Scientist: What surface does this minibinder cover on its target, a recombinase from Pseudomonadota?

Colleague: A largely helical face with exposed hydrophobic side chains and positive charges around them. The structures and outcomes here are all computed, not measured.

Scientist: The target sequence is: MEDISAVATTNFDTNYELHQKHLTLKGLQPKTIEAYSRAVRRVGDYFAHQIDDLSESDLLDYFADLRETHSWSSLKLDLYGLKFYYEHVLKKPWVAPGLIKPPRSQRLPDIVTVEETERIFLATQVLSYRVFFFTLYSLGLRLGEGLRLTVADIDGARGRVHIRDAKGNKDRLVPLPTATYQLLRRFWQRHRHPVLLFPNRRGGSAGARTARTPLDRGGVQKALKAVVESCGLKKTFRHTACATMPRSGLCRV

The starting binder is: SAEEEFEEVFEEFIERYPDIDEEILRFFFFLLEGILMEFYPDESPEEQKEIMRELLEEFVKRLQR

Computed backbone of the complex, before any changes:
């Protein structure tokens, strides 16, 4: 039976429905599922529903045209939505995206003054600050909670961190992934302080072992602000991260 | 090179986690790059790449909760 009309229409519609099923089973958020679904619809509209064998030239034409009316974020979503379609529905190799890809370097290299370079260098060369920021946001800690962490609070054997509440309300246990534990262990080995996980670095490495206080709160906040500004992050992100120590503000950006 | 391997992880994560702001991912990529070069200098670039992937994965899961 040669129902050409039904085969052509059914093929795109069938594959679109399969794409939706794969997205759902992948567990993506509804917003992302809609964005990827819209990508297939938009590419479909552009190529009269003939999208299963697009060439690099076809993709270049599509994305060049799309860029005239849409942001790089929209192009990226269409690119990934179509890649997902090829990999999961068509089970075909994805066409090389290098000709379409925007510049990888996002913020740092555009314009950097001597002052900004020095500030980035100082903030990011302090190993304690890098590890502290990673720990703080990776475990979802408030600034004060991170500063109060002790070596005894880190339970590698059970994969947990004990978070002490300075307000005296309630302590909690936070899961500690193995890779994060190993990182913290290597960091501790550099300073070997018997109590503090993040000892004050005044006086260098030797001073850290015998520090009487953790990292200085004001110094940490200033370093974070400098790194955020130097990385070209938006003021909304910067203000949330600096002002009140709410890790959820960073997570919501 | 280690830099090329780390950029592969960054590309992987921006594609895999389209709900997460690319600027946030670049910030943590920047933090971890310095950490890995300091704490894992003897590991091969491929080993460092895998460690970075593990650390970023846990961070990303935190962001999506």
């Amino acid at each position: 039976m040669e129902d050409i009309s039904a085969v052509a229409t059914t093929n795109f519609d069938t594959n679109y429905e399969l794409h939706q099923k794969h997205l759902t089973l992948k567990g993506l958020q509804p917003k992302t599922i809609e964005a990827y679904s819209r990508a297939v619809r938009r590419v479909g509209d552009y190529f009269a529903h003939q999208i299963d064998d697009l060439s690099e030239s076809d993709l270049l034409d599509y994305f060049a045209d799309l860029r005239e009316t849409h942001s790089w974020s929209s192009l990226k979503l269409d690119l990934y939505g179509l890649k997902f379609y090829y990999e999961h529905v068509l089970k075909k190799p994805w066409v090389a995206p290098g000709l379409i890809k925007p510049p990888r370097s996002q913020r740092l290299p555009d314009i950097v003054t001597v002052e900004e370079t020095e500030r980035i260098f100082l903030a990011t060369q302090v190993l304690s600050y890098r590890v502290f920021f990673f720990t703080l946001y990776s475990l979802g800690l408030r600034l004060g909670e991170g500063l109060r962490l002790t070596v005894a609070d880190i339970d590698g054997a059970r994969g947990r961190v004990h978070i002490r509440d300075a307000k005296g309300n309630k302590d909690r246990l936070v899961p500690l992934p193995t890779a994060t534990y190993q990182l913290l262990r290597r960091f501790w080995q550099r300073h070997r302080h018997p109590v503090l996980l993040f000892p004050n670095r005044r006086g260098g490495s030797a001073g850290a072992r015998t520090a009487r206080t953790p990292l200085d709160r004001g110094g940490v906040q200033k370093a974070l602000k400098a790194v955020v500004e130097s990385c070209g992050l938006k003021k909304t992100f910067r203000h949330t991260a600096c002002a009140t120590m709410p890790r959820s503000g960073l997570c919501r950006v | 090179s280690a830099e090329e391997e780390f950029e592969e992880v960054f590309e992987e994560f921006i594609e895999r986690y389209p709900d997460i702001d690319e600027e946030i991912l670049r910030f943590f990529f920047f933090l971890l790059e310095g950490i890995l070069m300091e704490f894992y200098p003897d590991e091969s670039p491929e080993e460092q790449k895998e460690i970075m992937r593990e650390l970023l994965e846990e961070f990303v899961k935190r962001l999506q909760r």

The first step is P18K, in the loop after the binder's first helix, where proline grazes the target's T32 and Y36. Would it make the binder better?

Colleague: Probably not; predicted binding looks unchanged, so the starting design remains the baseline. The binder shifts and lysine finds no lasting partner, suggesting that those light contacts matter little.

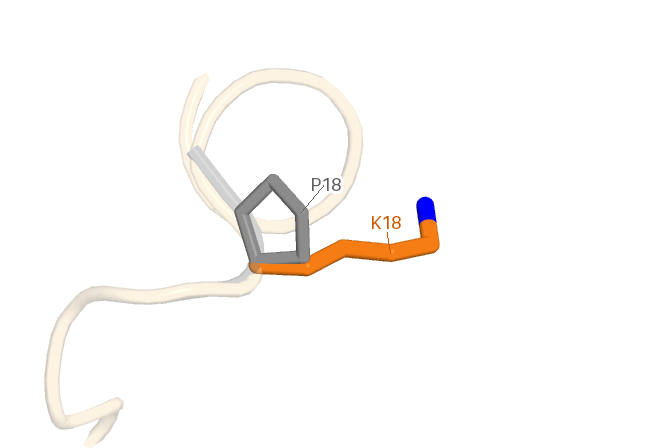
P18K, with no target residue near enough to draw; close-ups show the old side chain in gray, the new in orange and target residues in blue. Throughout, dashed lines are the polar contacts of just the one model drawn; the text goes by what most predictions agree on, which may be fewer bonds.

Scientist: E11, in the first helix, only brushes the target's Y80. True or false: E11Q strengthens binding.

Colleague: False; modelled binding is essentially unchanged, and E11 stays. Glutamine makes no persistent contact, while a shift brings the binder's F27 against the target's F237. The charge here seems dispensable.

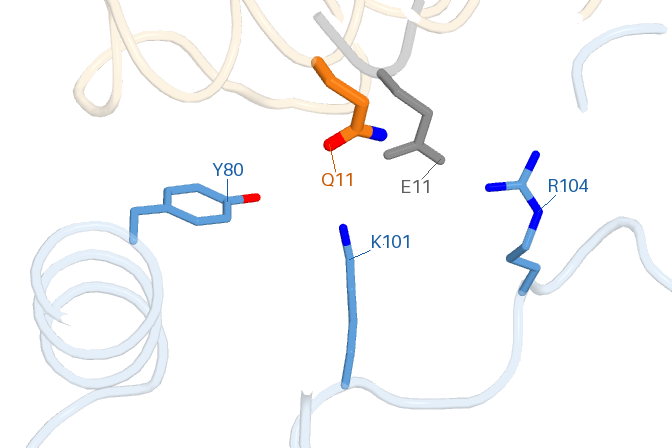
E11Q with the target's Y80, K101 and R104.

Scientist: L32, in the second helix, rests against the target's F134. After L32Y, does the binder bind more or less avidly?

Colleague: Far less avidly, the prediction says, so leucine stays. No reliable binding arrangement emerges. A rigid aromatic ring may be too bulky for the space beside F134.

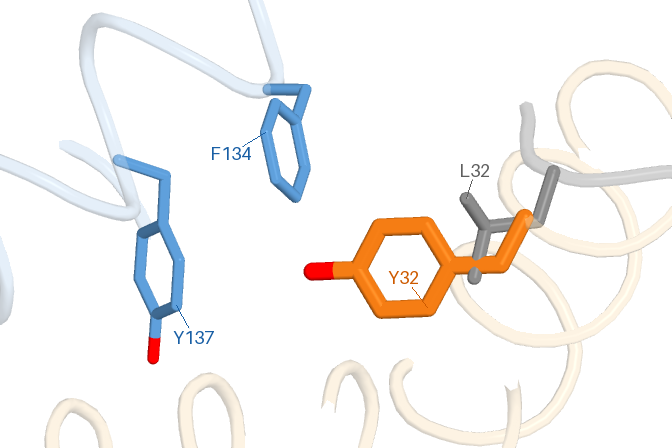
L32Y with the target's F134 and Y137.

Scientist: E15, in the first helix, lies against the target's K83 and forms a salt bridge with it. How does E15I affect affinity?

Colleague: It has no discernible effect on computed affinity and isn't adopted. The binder moves, and isoleucine meets the target's Y36 instead. Either that hydrophobic contact compensates, or the salt bridge contributes little.

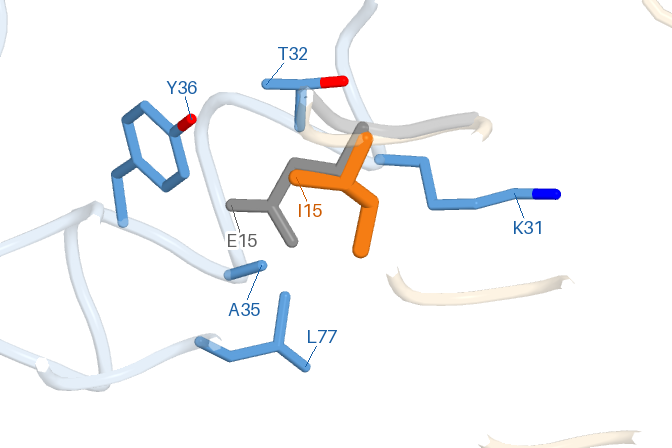
E15I with target residues including T32, Y36 and L77.

Scientist: L31, in the second helix, touches the target's R130, F133 and F134. If we introduce L31A, should we expect improvement?

Colleague: No, expect no meaningful change; the baseline stands. Alanine reaches only R130, but the binder resettles, its F28 meeting the target's F133 and its F27 meeting L108 and F237. Those neighboring rings may make up for the smaller side chain.

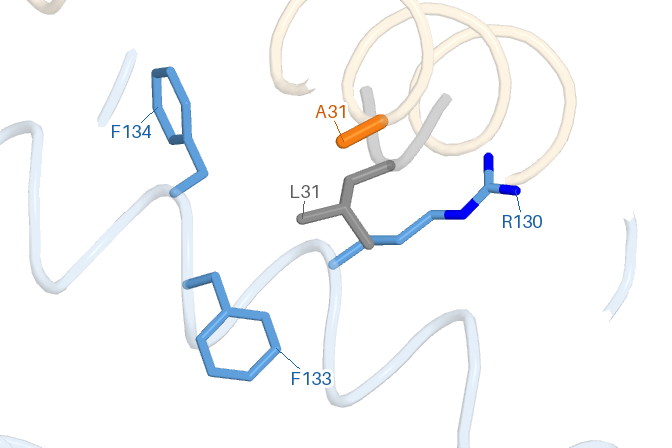
L31A with the target's R130, F133 and F134.

Scientist: E58, in the third helix, sits against the target's P177. Would E58K make the binder better?

Colleague: Probably not; it looks worse in the model and is dropped. Lysine still touches P177 in a shifted arrangement, and the binder's F27 gains the target's F237. The contacts don't explain the decline, though added positive charge might suit this part of the target poorly.

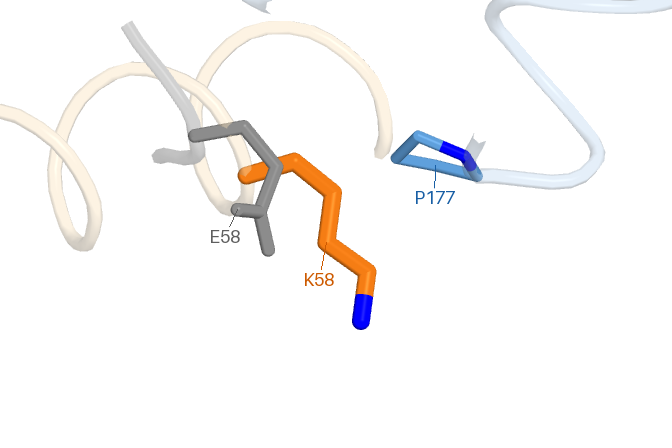
E58K beside the target's P177.

Scientist: Back to the binder's L32, which leans on the target's F134. True or false: L32F strengthens binding.

Colleague: False; predicted binding gets much weaker, and leucine stays. As with tyrosine, the complex can't be placed with confidence. Phenylalanine lacks the hydroxyl, so the ring's size or shape is the likely problem in both.

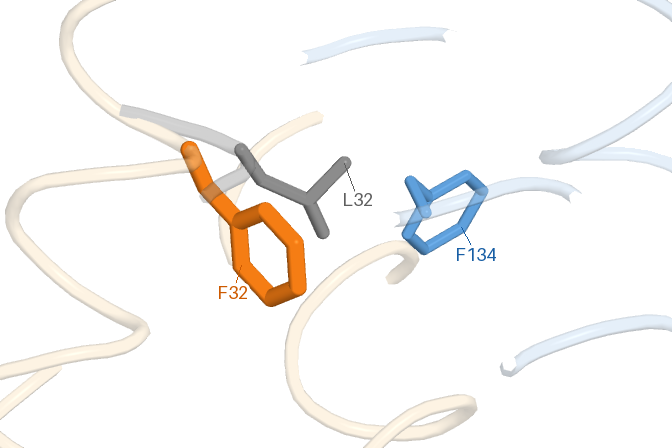
L32F beside the target's F134.

Scientist: M37, in the second helix, has no regular partner on the target. After M37K, is binding more or less avid?

Colleague: More avid, by prediction, and M37K joins the baseline. The binder shifts, yet lysine has no regular partner either. The benefit is presumably indirect, perhaps because a charged side chain suits this spot on the helix better than a hydrophobic one.

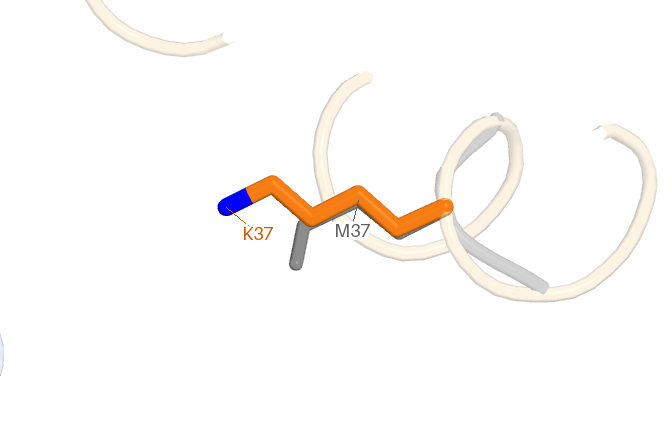
M37K, with no target residue near enough to draw.

Scientist: In this baseline, the binder's L31 contacts the target's F133. Evaluate the effect of L31M on affinity.

Colleague: Predicted affinity decreases, so leucine remains. Methionine touches both R130 and F133, and the binder's Y40 gains a hydrogen bond to the backbone of the target's L183. But the binder's F27 loses the target's Y137, and its F28 loses F134 and S138. Alanine was tolerated in the earlier baseline, so a longer side chain may be pushing those rings out of place.

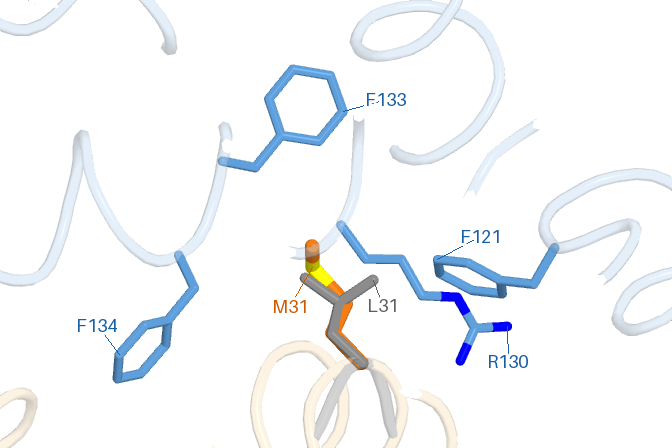
L31M with target residues including R130, F133 and F134.

Scientist: R62, in the third helix, hydrogen-bonds to the backbone of the target's Y137 and S138 and touches L139 and G140. Should we expect R62E to help?

Colleague: No, expect a steep decline; arginine stays. Glutamate touches S138 and G140 and forms a salt bridge with the target's R247, but the backbone bonds vanish. The binder also slides, its I35 leaving the target's F134. Arginine can donate hydrogen bonds to backbone carbonyls and glutamate cannot, a loss the salt bridge apparently doesn't repay.

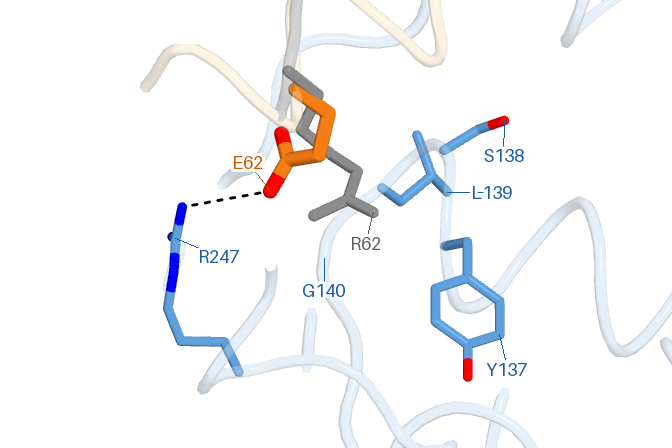
R62E with the target's Y137, S138, L139, G140 and R247.

Scientist: F27, in the second helix, nestles against the target's F133, Y137 and V227. Would F27I make a better binder?

Colleague: Probably not; the prediction is worse, and we keep phenylalanine. Isoleucine touches the target's C231 instead, and as the binder moves, its R62 loses the target's G140. A shorter, branched side chain probably can't span this hydrophobic patch.

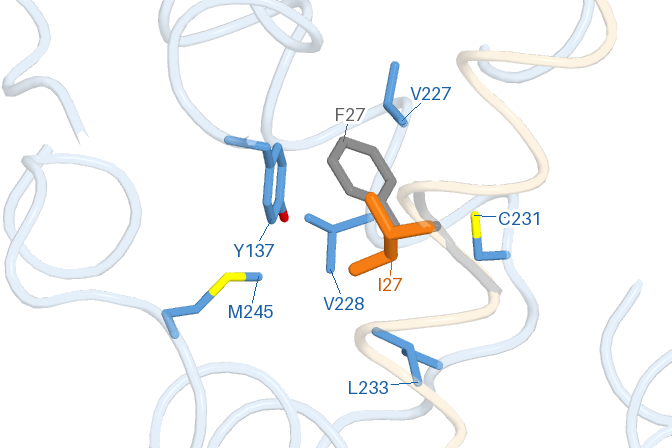
F27I with target residues including Y137, V227 and C231.

Scientist: L63, late in the third helix, makes no sustained contact with the target. True or false: L63Q strengthens binding.

Colleague: False; computed binding gets weaker, so the replacement is set aside. Glutamine skims the target's Y137, and a shift brings the binder's L55 against the target's L183. Neither explains the loss. Leucine may help hold the binder's own helices together.

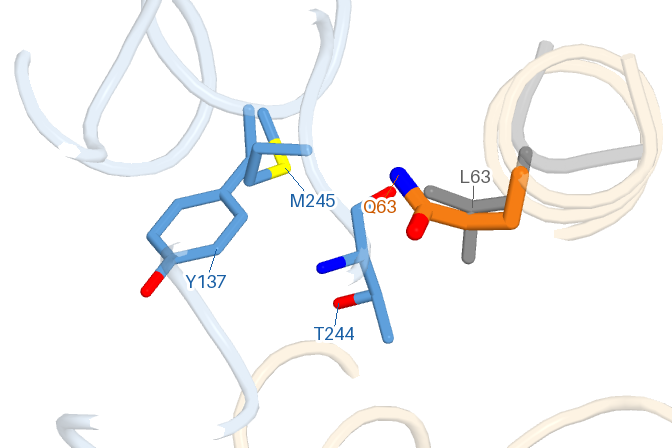
L63Q with the target's Y137, T244 and M245.

Scientist: Its neighbor Q64 also lacks a stable target contact. After Q64R, does the binder bind more or less avidly?

Colleague: More avidly, the model suggests, so the baseline now carries M37K and Q64R. Arginine doesn't engage the target either. The binder repositions, its E3 forming a salt bridge with the target's R104, while its L55 loses T180 and its R62 loses G140. These scattered changes offer no clear cause.

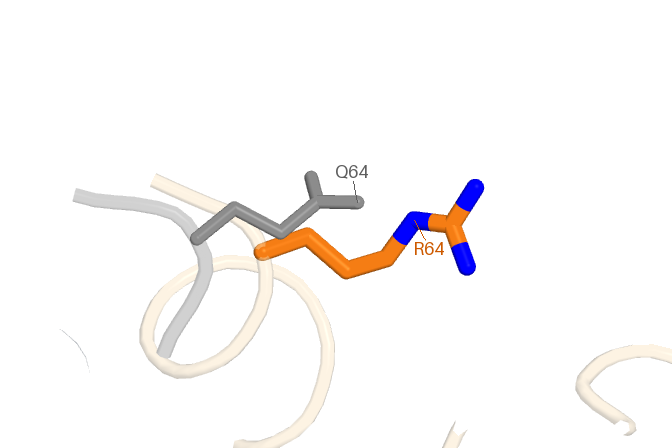
Q64R, with no target residue near enough to draw.

Scientist: The binder's F27 now lies among the target's Y137, L224, V227, L233 and F237. What does F27M do to affinity?

Colleague: Modelled affinity decreases, and the baseline holds. Methionine keeps those partners except L224. The binder's L31 gains the target's Y137 and its R62 regains G140, but the salt bridge from its E3 goes. A flexible chain probably fills this hollow less fully than a flat ring.

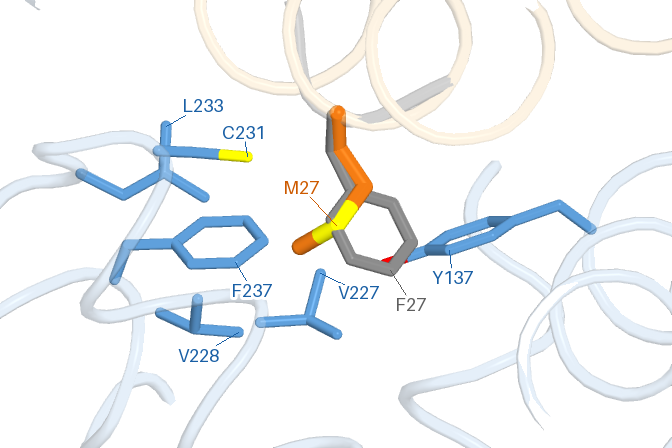
F27M with target residues including Y137, V227, L233 and F237.

Scientist: If we introduce F27N, putting asparagine where the ring meets those same target residues, should we expect improvement?

Colleague: No, expect a large decline, so it isn't kept. The prediction finds no convincing placement for the binder. A small polar amide would probably leave the hollow underfilled and be costly to take out of water.

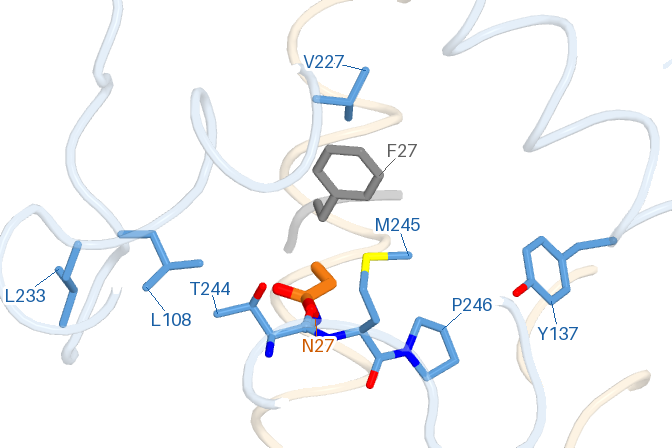
F27N with target residues including Y137, V227 and L233.

Scientist: Would F27K, placing a long, charged chain in the ring's spot between the target's Y137 and L233, make the binder better?

Colleague: Probably not; it looks far worse in the model, and phenylalanine stays. The binder sits differently, with lysine just brushing the target's V112 and C231. Burying a charge here is presumably unfavorable. Both polar replacements fare worse than the hydrophobic ones, and none matches the ring.

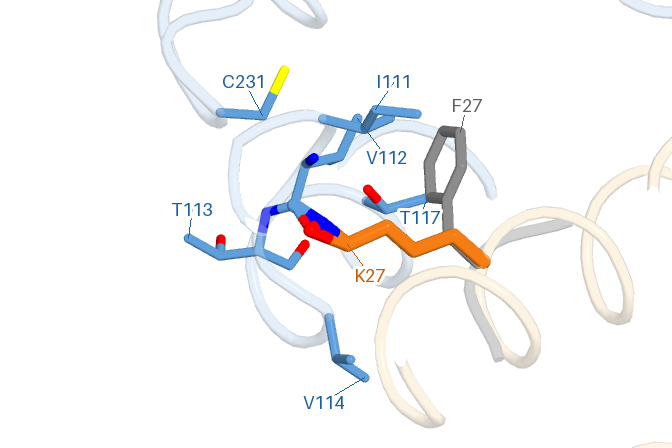
F27K with target residues including V112 and C231.

Scientist: F39, at the end of the second helix, touches the target's L127, V131, L183, R186, F187 and R190, with a backbone hydrogen bond to R186. True or false: F39L strengthens binding.

Colleague: True, predicted binding improves, and F39L enters the baseline. Leucine keeps the hydrogen bond and every partner but V131. The binder's L31 gains the target's F134, and its Y40 hydrogen-bonds to the backbone of the target's L183, although its E38 no longer nestles against R190. A smaller hydrophobic side chain may let the helix seat more comfortably.

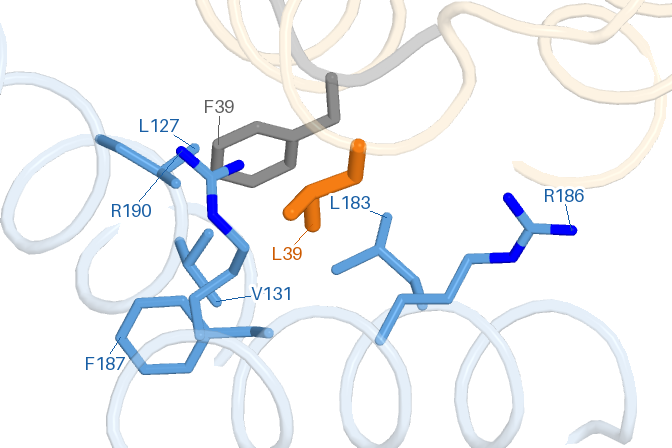
F39L with the target's L127, V131, L183, R186, F187 and R190.

Scientist: Which design comes out best overall?

Colleague: The one carrying M37K, Q64R and F39L. Its predicted binding is far better than the starting design's, and its interface is modelled with confidence.

Its sequence is: SAEEEFEEVFEEFIERYPDIDEEILRFFFFLLEGILKELYPDESPEEQKEIMRELLEEFVKRLRR

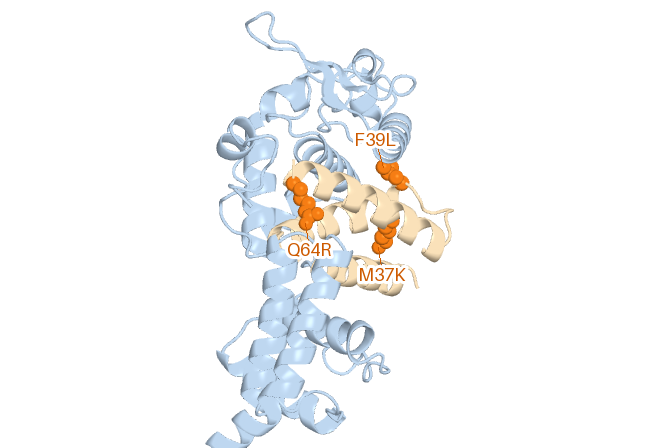
The final complex, with the target pale blue, the binder pale orange and the side chains that differ from the start as orange spheres.

Scientist: So what does this target want from a binder?

Colleague: The predictions favor a hydrophobic second helix with well-fitted side chains. On the binder, position 27 prefers phenylalanine, against the target's Y137, L224, V227 and L233. Position 32 prefers leucine beside F134, and position 39 does better with leucine than phenylalanine near L183 and F187. Position 31 tolerates alanine but declines with methionine. The binder's F28 and I35 also cover the target's F134, though neither is varied here.

Around that core, the predictions favor arginine at binder position 62, bonding to the backbone of the target's Y137. The binder's E38 and E43 pair with the target's R190 and R186, but their worth is untested. Away from direct contact, lysine at 37, leucine at 63 and arginine at 64 are preferred, while the replacements at 11, 15 and 18 make little difference.

The things to avoid, by these predictions, are polar or charged residues at 27, aromatic rings at 32, and charge reversal at 58 or, especially, 62.